Interviewer: Which surface of the target does this nanobody cover?

Designer: The target is a bacterial HTH hxlR-type domain-containing protein. The nanobody covers the start of a largely hydrophobic helix, a nearby loop bearing proline and aspartate, and an acidic stretch of another helix. All structures and outcomes here come from prediction, and none is measured.

Interviewer: The target sequence is: MCRDEIVAGYRQWRERTGNNPHCPVRDVLDRMGDKWTTLIVITLAERPHRFSEIHRAVPDISRRMLTQTLRHLERDGMVLRQVFPTMPPSVEYRLTHLGESLLRPLAELIAWADGNHERIMAARVAYDAGSG

The starting nanobody, numbered sequentially rather than by an antibody scheme, is: EVQLVESGGGLVQPGGSLTLSCAASGFNFSLYRMAWYRQAPGKKRELVAGIGVTGSTYYMDSVKGRFTISRDNAKNSVYLQMNSLRAEDTAVYYCAAIQLFASNPTYWGQGTLVTVSS

The two are predicted to dock like this:
């Protein structure tokens, strides 16, 4: 059933676009395949965060990469950067409605990956033993 | 500063039990898969057990049925209950945190020694 939906959707897309290299599915998968983008989106799903709060939640990202990732998310309309008139001025980041709409498919992918980790590890072990 | 602090290691007789604990700080614990690895002298470090962000678990074959991994996100802690311990379980045990979607651990603890001997 799910396979038929995906195959049907792909055929419909091809008919409309003629194998157009500007594929919206590829654009989204490229973005989600960036681990920093995904982790930042998940972090902001909990609540709005200041830059330093995001960095503390995911400390292994460099400040430069965090800046770049947030800018890309803002440019794509996924994140809103909000400036407050405090001393010094404070900045918070939050998901937009578009950014929030990504959470459902992302949650399904996470649940699948988490629930299948044991099977994947077992398959990897079997492959490595057979390849040896 | 990221810290993973293991505790609960020690000397135990064959057939005995130990509970290892790992207290985590300096990152958003709920975003990370957690795991226990072990390294016996002269051996490669190996994955013993893992627990995902939604609570799904993984165990190496030799510990299935004897070891139980668990996590408490409110306490930023992960545990390994080790029962029916054998001499072959003797190793330094390491707590590890793996970024969601990462293949390899991002952070490691210092390790706690478990010795199973008469």
């Amino acid at each position: 059933m799910c396979r038929d939906e995906i195959v049907a959707g792909y055929r419909q897309w091809r008919e409309r676009t003629g194998n157009n290299p500007h594929c919206p599915v590829r654009d989204v998968l490229d973005r989600m395949g960036d681990k920093w983008t995904t982790l930042i989106v998940i972090t902001l799903a909990e609540r709005p965060h200041r830059f330093s709060e995001i960095h503390r939640a995911v400390p292994d990202i460099s400040r430069r990469m965090l800046t770049q990732t947030l800018r890309h998310l803002e440019r794509d309309g996924m994140v809103l950067r909000q400036v407050f008139p405090t001393m010094p001025p404070s900045v918070e980041y939050r998901l937009t409605h578009l950014g929030e709409s990504l959470l459902r498919p992302l949650a399904e992918l996470i649940a699948w990956a988490d629930g299948n980790h044991e099977r994947i590890m077992a398959a990897r072990v079997a492959y490595d033993a057979g390849s040896g | 500063e990221v810290q993973l602090v293991e505790s609960g290691g020690g000397l135990v007789q064959p057939g005995g039990s130990l509970t290892l604990s790992c207290a985590a700080s300096g990152f958003n614990f709920s975003l990370y898969r957690m795991a226990w690895y072990r390294q016996a002298p002269g051996k490669k470090r190996e994955l013993v057990a893992g627990i995902g962000v939604t609570g799904s678990t993984y165990y190496m074959d030799s510990v299935k049925g004897r070891f139980t991994i668990s996590r408490d996100n409110a306490k930023n802690s992960v545990y390994l209950q080790m029962n029916s311990l054998r001499a072959e379980d003797t190793a330094v045990y390491y707590c590890a945190a793996i970024q969601l979607f990462a293949s390899n651990p991002t952070y490691w603890g210092q390790g706690t020694l478990v010795t199973v001997s008469s």

Each variant is compared with its parent, the best design so far. What does p.Asn28Pro do in CDR1?

Designer: The modelled interface deteriorates. Binder Asn28 rests against target Ala57, and their backbones share a hydrogen bond. With proline, no reliable pose emerges. Proline lacks an amide hydrogen and restricts the backbone, either of which could disturb that pairing.

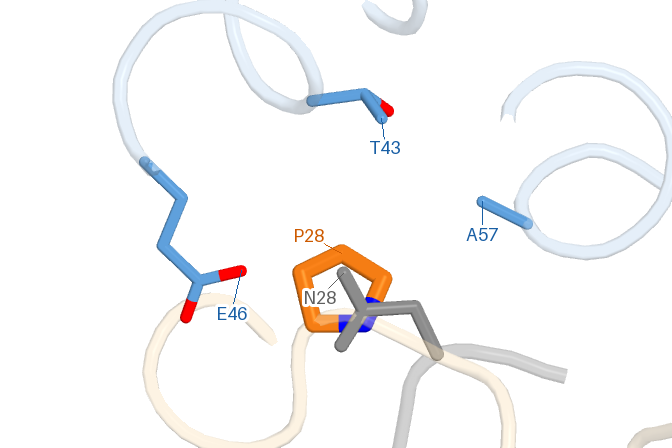
The p.Asn28Pro site, with the old side chain gray, the new one orange, and target Thr43, Glu46 and Ala57 blue. Throughout, dashed lines are the polar contacts of just the one model drawn; only those that persist from model to model count as bonds in the text.

Interviewer: And p.Leu31Tyr, in the same loop?

Designer: It is a poorer predicted binder. Leucine lies against target Ile42, whereas the tyrosine variant cannot be placed with confidence. A larger ring with a polar tip may fit this hydrophobic spot badly.

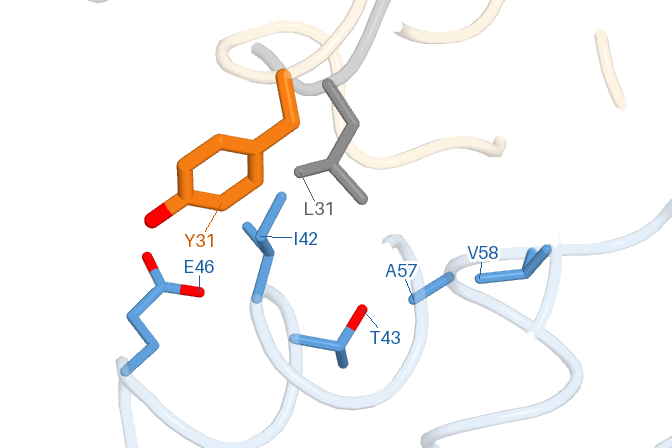
The p.Leu31Tyr substitution with target Ile42, Thr43, Glu46, Ala57 and Val58.

Interviewer: What about p.Asn28Thr?

Designer: Predicted affinity is essentially unchanged, so the parent stays. Threonine keeps both the backbone hydrogen bond and the packing with target Ala57. Together with the proline result, this suggests that the backbone matters more here than the side chain.

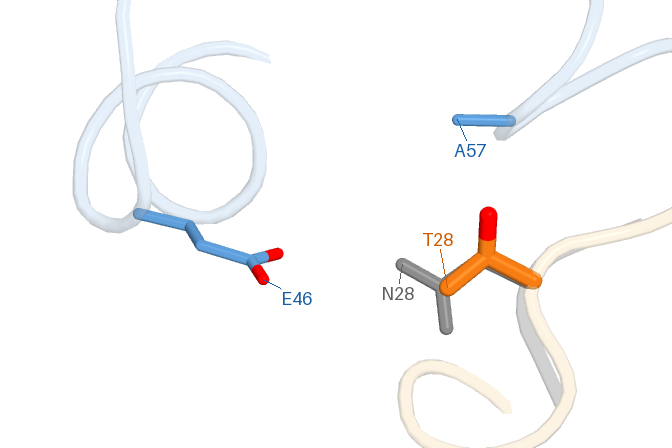
The p.Asn28Thr substitution with target Glu46 and Ala57.

Interviewer: How does p.Arg33Asn in CDR1 fare together with p.Gly55Ser in CDR2?

Designer: The pair underperforms in silico. Binder Arg33 only grazes target Asp114 and His117, and binder Gly55 hardly reaches that aspartate, yet the variant has no dependable pose. Such faint contacts don't explain the loss, and neither substitution can be singled out.

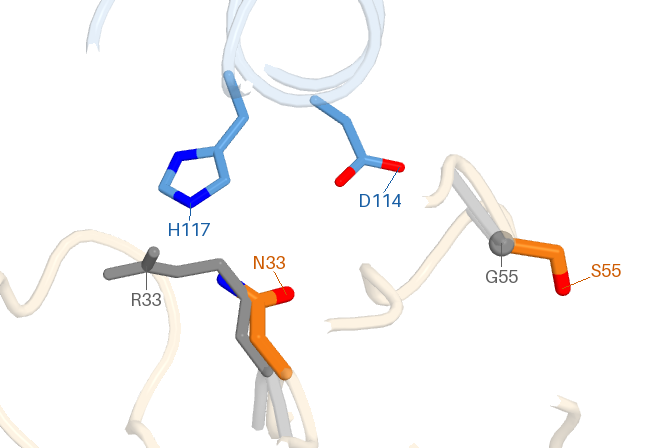
The p.Arg33Asn and p.Gly55Ser substitutions with target Asp114 and His117.

Interviewer: What happens with p.Phe27Ile in CDR1?

Designer: It is expected to reduce affinity. The phenylalanine sits against target Pro59, and with isoleucine the nanobody's placement becomes uncertain. Aromatic faces pair well with proline rings, and a shorter, branched side chain probably cannot supply the same surface.

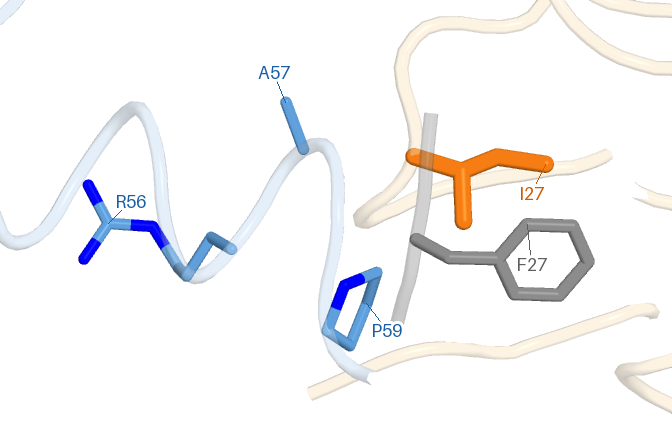
The p.Phe27Ile substitution with target Arg56, Ala57 and Pro59.

Interviewer: And p.Thr54His in CDR2?

Designer: Predicted affinity is lower. Threonine nestles against target Asp114 and hydrogen-bonds to it through both backbone and side chain. Histidine yields no convincing complex, perhaps because its ring cannot put a donor where the small hydroxyl sits.

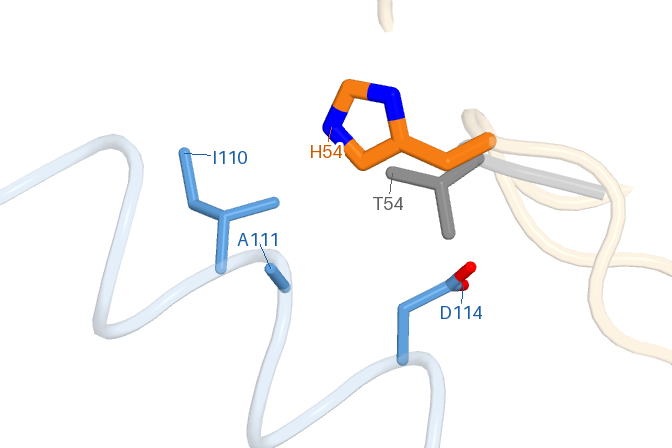
The p.Thr54His substitution with target Ile110, Ala111 and Asp114.

Interviewer: What does p.Arg33Leu do on its own?

Designer: This variant underperforms in silico. Arginine's marginal contact with target Asp114 and His117 gives way to an unsettled pose. Its positive charge might complement that acidic region, or it might support the binder's own loops, but the contacts establish neither.

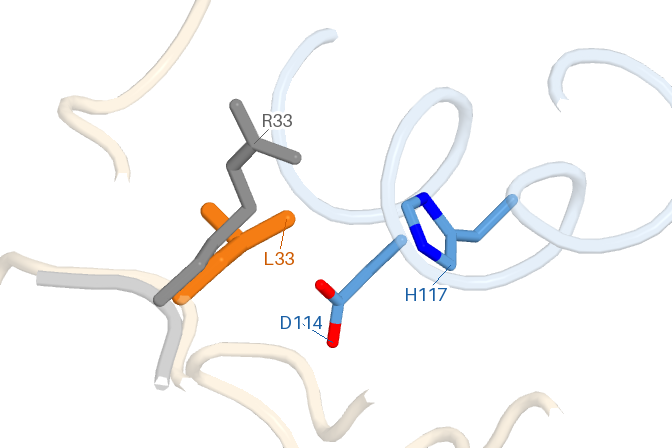
The p.Arg33Leu substitution with target Asp114 and His117.

Interviewer: In CDR3, how does p.Thr106Ser compare?

Designer: It performs about like the parent in silico and is not kept. Threonine leans on target Asp60, while serine, a methyl group smaller, hydrogen-bonds to it. One interaction seems to compensate for the other.

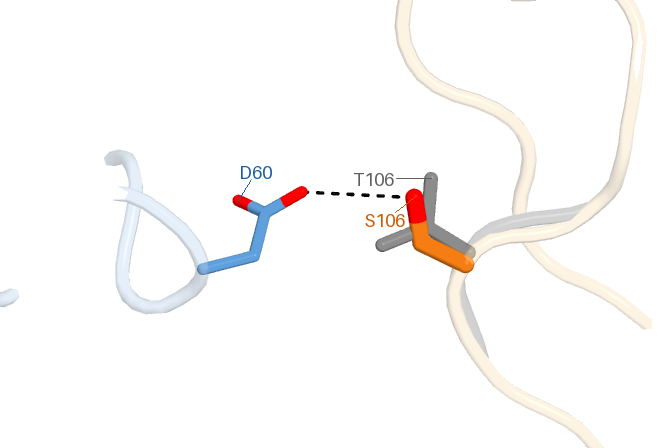
The p.Thr106Ser substitution with target Asp60.

Interviewer: And p.Gly26Tyr in CDR1?

Designer: The modelled interface is no better or worse, and glycine stays. Either residue merely brushes target Arg56 and Pro59, so the added ring apparently finds little to engage at this edge.

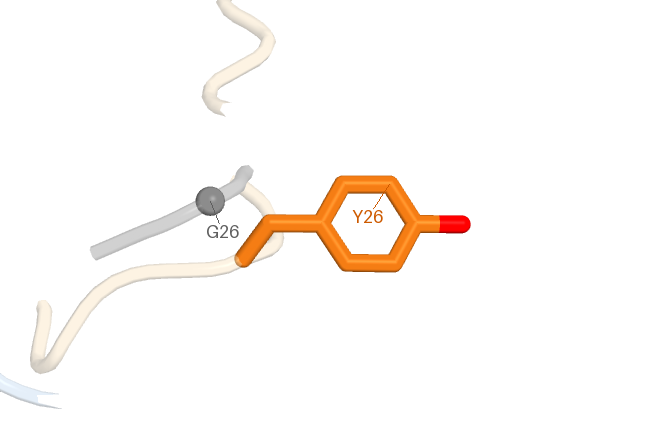
The p.Gly26Tyr substitution, with no target residue near enough to draw.

Interviewer: What comes of p.Thr54Asn in CDR2?

Designer: It makes a poorer predicted binder. Threonine's hydrogen bonds to target Asp114 have no trustworthy counterpart, since the variant's pose is uncertain. Asparagine and histidine can both donate hydrogen bonds, so threonine's particular size and geometry probably count for more than polarity alone.

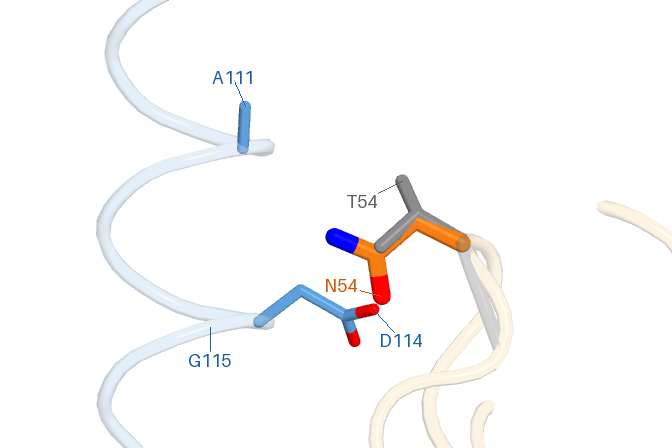
The p.Thr54Asn variant laid onto the parent's pose, with target Ala111, Asp114 and Gly115.

Interviewer: How about p.Gln99Asn in CDR3?

Designer: The modelled interface improves, and this becomes the parent. Glutamine touches target Leu39 and Asp60 and hydrogen-bonds to the latter. Asparagine, one methylene shorter, keeps that bond and the leucine contact but stops packing against the aspartate. Binder Leu100 also gains contact with target Leu39, suggesting that the shorter amide lets the loop settle against the helix.

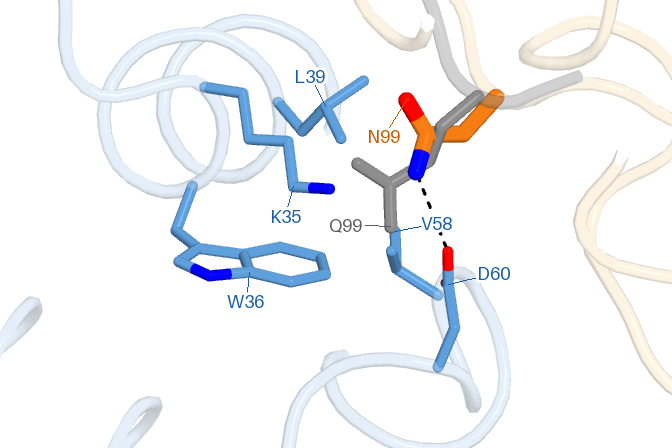
The p.Gln99Asn substitution with target Lys35, Trp36, Leu39, Val58 and Asp60.

Interviewer: What does p.Tyr107Ile do at the end of CDR3?

Designer: Predicted affinity is lower. Tyrosine hydrogen-bonds to the backbone of target Asp60, whereas isoleucine scarcely reaches that residue or its neighbour Pro59. The shorter side chain appears to give up an interaction without offering any packing in return.

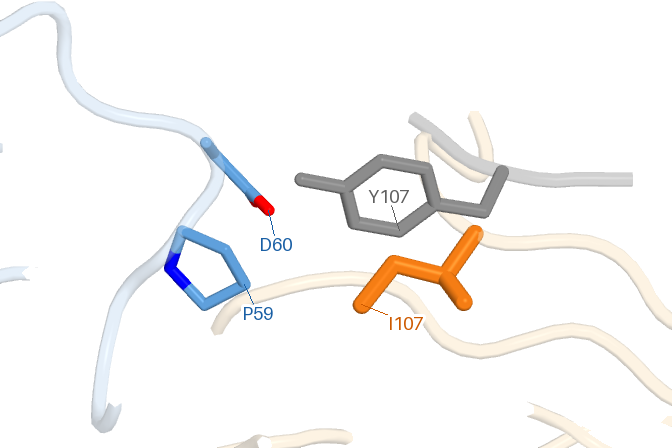
The p.Tyr107Ile substitution with target Pro59 and Asp60.

Interviewer: And p.Phe101Glu combined with p.Thr106Ser, both in CDR3?

Designer: The pair outperforms the parent in silico, and both carry forward. Binder Phe101 lies against target Lys35, Thr38 and Leu39. Glutamate retains the latter two contacts and adds hydrogen bonds to the target backbone at Trp36 and Thr38, and to the Thr38 side chain. A carboxylate plausibly suits this spot because the start of a helix exposes backbone amide groups.

Binder Ser106 keeps threonine's contact with target Asp60 and adds a hydrogen bond, while binder Tyr107 now rests on that aspartate too. Serine alone makes little difference in the starting design, but glutamate is never seen alone, so the gain belongs to the pair.

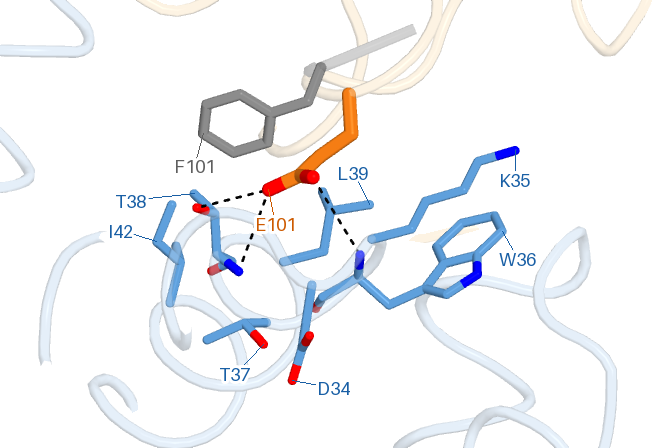
The p.Phe101Glu substitution with target residues including Lys35, Trp36, Thr37, Thr38 and Leu39.

Interviewer: What about the neighbouring p.Leu100Val?

Designer: The modelled interface deteriorates sharply. The parent's leucine meets target Leu39, and with valine no credible pose is found. Valine is still hydrophobic, but it is shorter and branches nearer the backbone, so it may fall short of the helix or distort the loop.

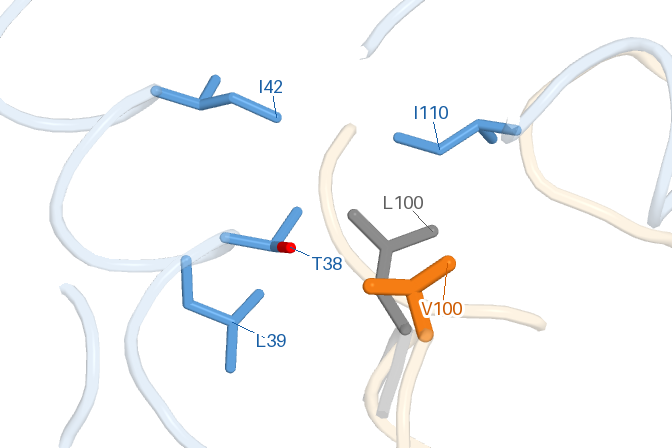
The p.Leu100Val substitution with target Thr38, Leu39, Ile42 and Ile110.

Interviewer: How does this parent respond to p.Arg33Ser in CDR1?

Designer: It becomes a far poorer predicted binder. Arginine still only skims target Asp114 and His117, yet serine leaves the docking unresolved. Every variant lacking this arginine loses ground, which points to an electrostatic or structural role that direct contacts don't reveal.

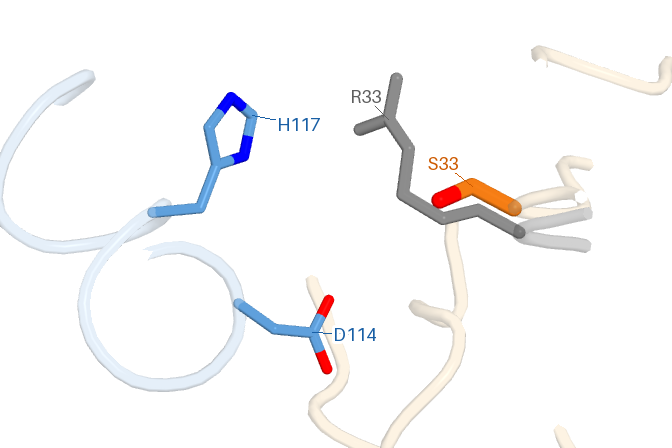
The p.Arg33Ser substitution with target Asp114 and His117.

Interviewer: And p.Tyr107Phe in CDR3?

Designer: It is expected to enhance affinity and is kept. Removing the hydroxyl costs the hydrogen bond to the backbone of target Asp60, but the ring now lies against Pro59 as well as that aspartate. Binder Glu101 also loses its bond to the backbone of target Thr38. Given the isoleucine result, aromatic packing seems to be what counts at this position.

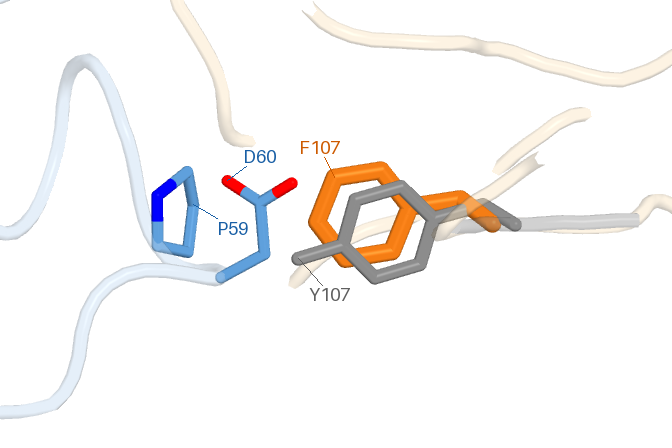
The p.Tyr107Phe substitution with target Pro59 and Asp60.

Interviewer: What does p.Ser56Gly do in CDR2?

Designer: Predicted affinity is higher, making this the new parent. Serine presses against target Asp114, while glycine makes almost no contact. Elsewhere, binder Glu101 regains its bond to the backbone of target Thr38. The local contacts don't explain the gain, though glycine's flexibility may let the nanobody seat itself better.

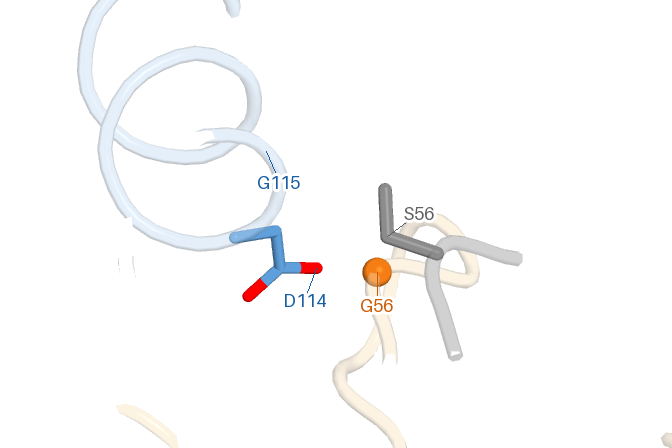
The p.Ser56Gly substitution with target Asp114 and Gly115.

Interviewer: How about p.Phe107Pro in CDR3?

Designer: It underperforms by a wide margin in silico. Phenylalanine covers target Pro59 and Asp60, but the proline variant has no well-defined placement. Losing the aromatic surface and constraining the backbone could both contribute.

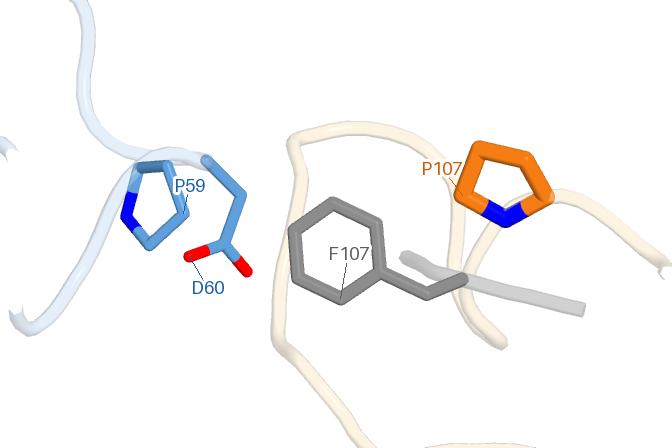
The p.Phe107Pro variant laid onto the parent's pose, with target Pro59 and Asp60.

Interviewer: Which design is best overall?

Designer: The one carrying p.Ser56Gly, p.Gln99Asn, p.Phe101Glu, p.Thr106Ser and p.Tyr107Phe. It is a far better predicted binder than the starting nanobody, although confidence in its modelled interface is moderate.

Its sequence is: EVQLVESGGGLVQPGGSLTLSCAASGFNFSLYRMAWYRQAPGKKRELVAGIGVTGGTYYMDSVKGRFTISRDNAKNSVYLQMNSLRAEDTAVYYCAAINLEASNPSFWGQGTLVTVSS

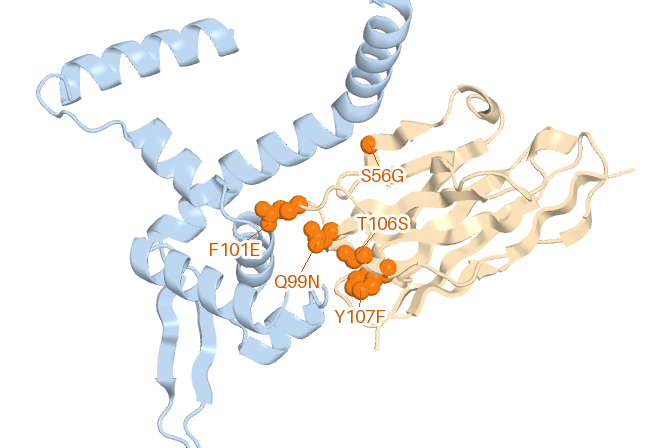
The whole final complex, with the target pale blue, the binder pale orange, and side chains that differ from the start as orange spheres.

Interviewer: So what does this target want from a binder?

Designer: At the start of the hydrophobic helix, the predictions favor a hydrogen-bond acceptor beside aliphatic packing. In the final design, binder Glu101 bonds to the target backbone from Trp36 through Leu39, while binder Leu31 and Leu100 both meet target Leu39.

Around target Pro59 and Asp60, they favor aromatic rings, binder Phe27 and Phe107, for the proline, and hydrogen-bond donors, binder Tyr32, Asn99 and Ser106, for the aspartate. Binder position 28 accepts asparagine or threonine, both of which preserve the backbone pairing with target Ala57.

On the acidic helix, they favor binder Thr54 against target Asp114, with glycine at binder position 56 and Arg33 retained. Framework Lys64 forms a salt bridge with target Glu118, though no variant probes it.

The predictions disfavor proline at binder positions 28 and 107, aliphatic replacements for the rings at 27 and 107, bulkier residues at 31 and 54, a shorter side chain at 100, and removing Arg33 merely because it makes so little contact.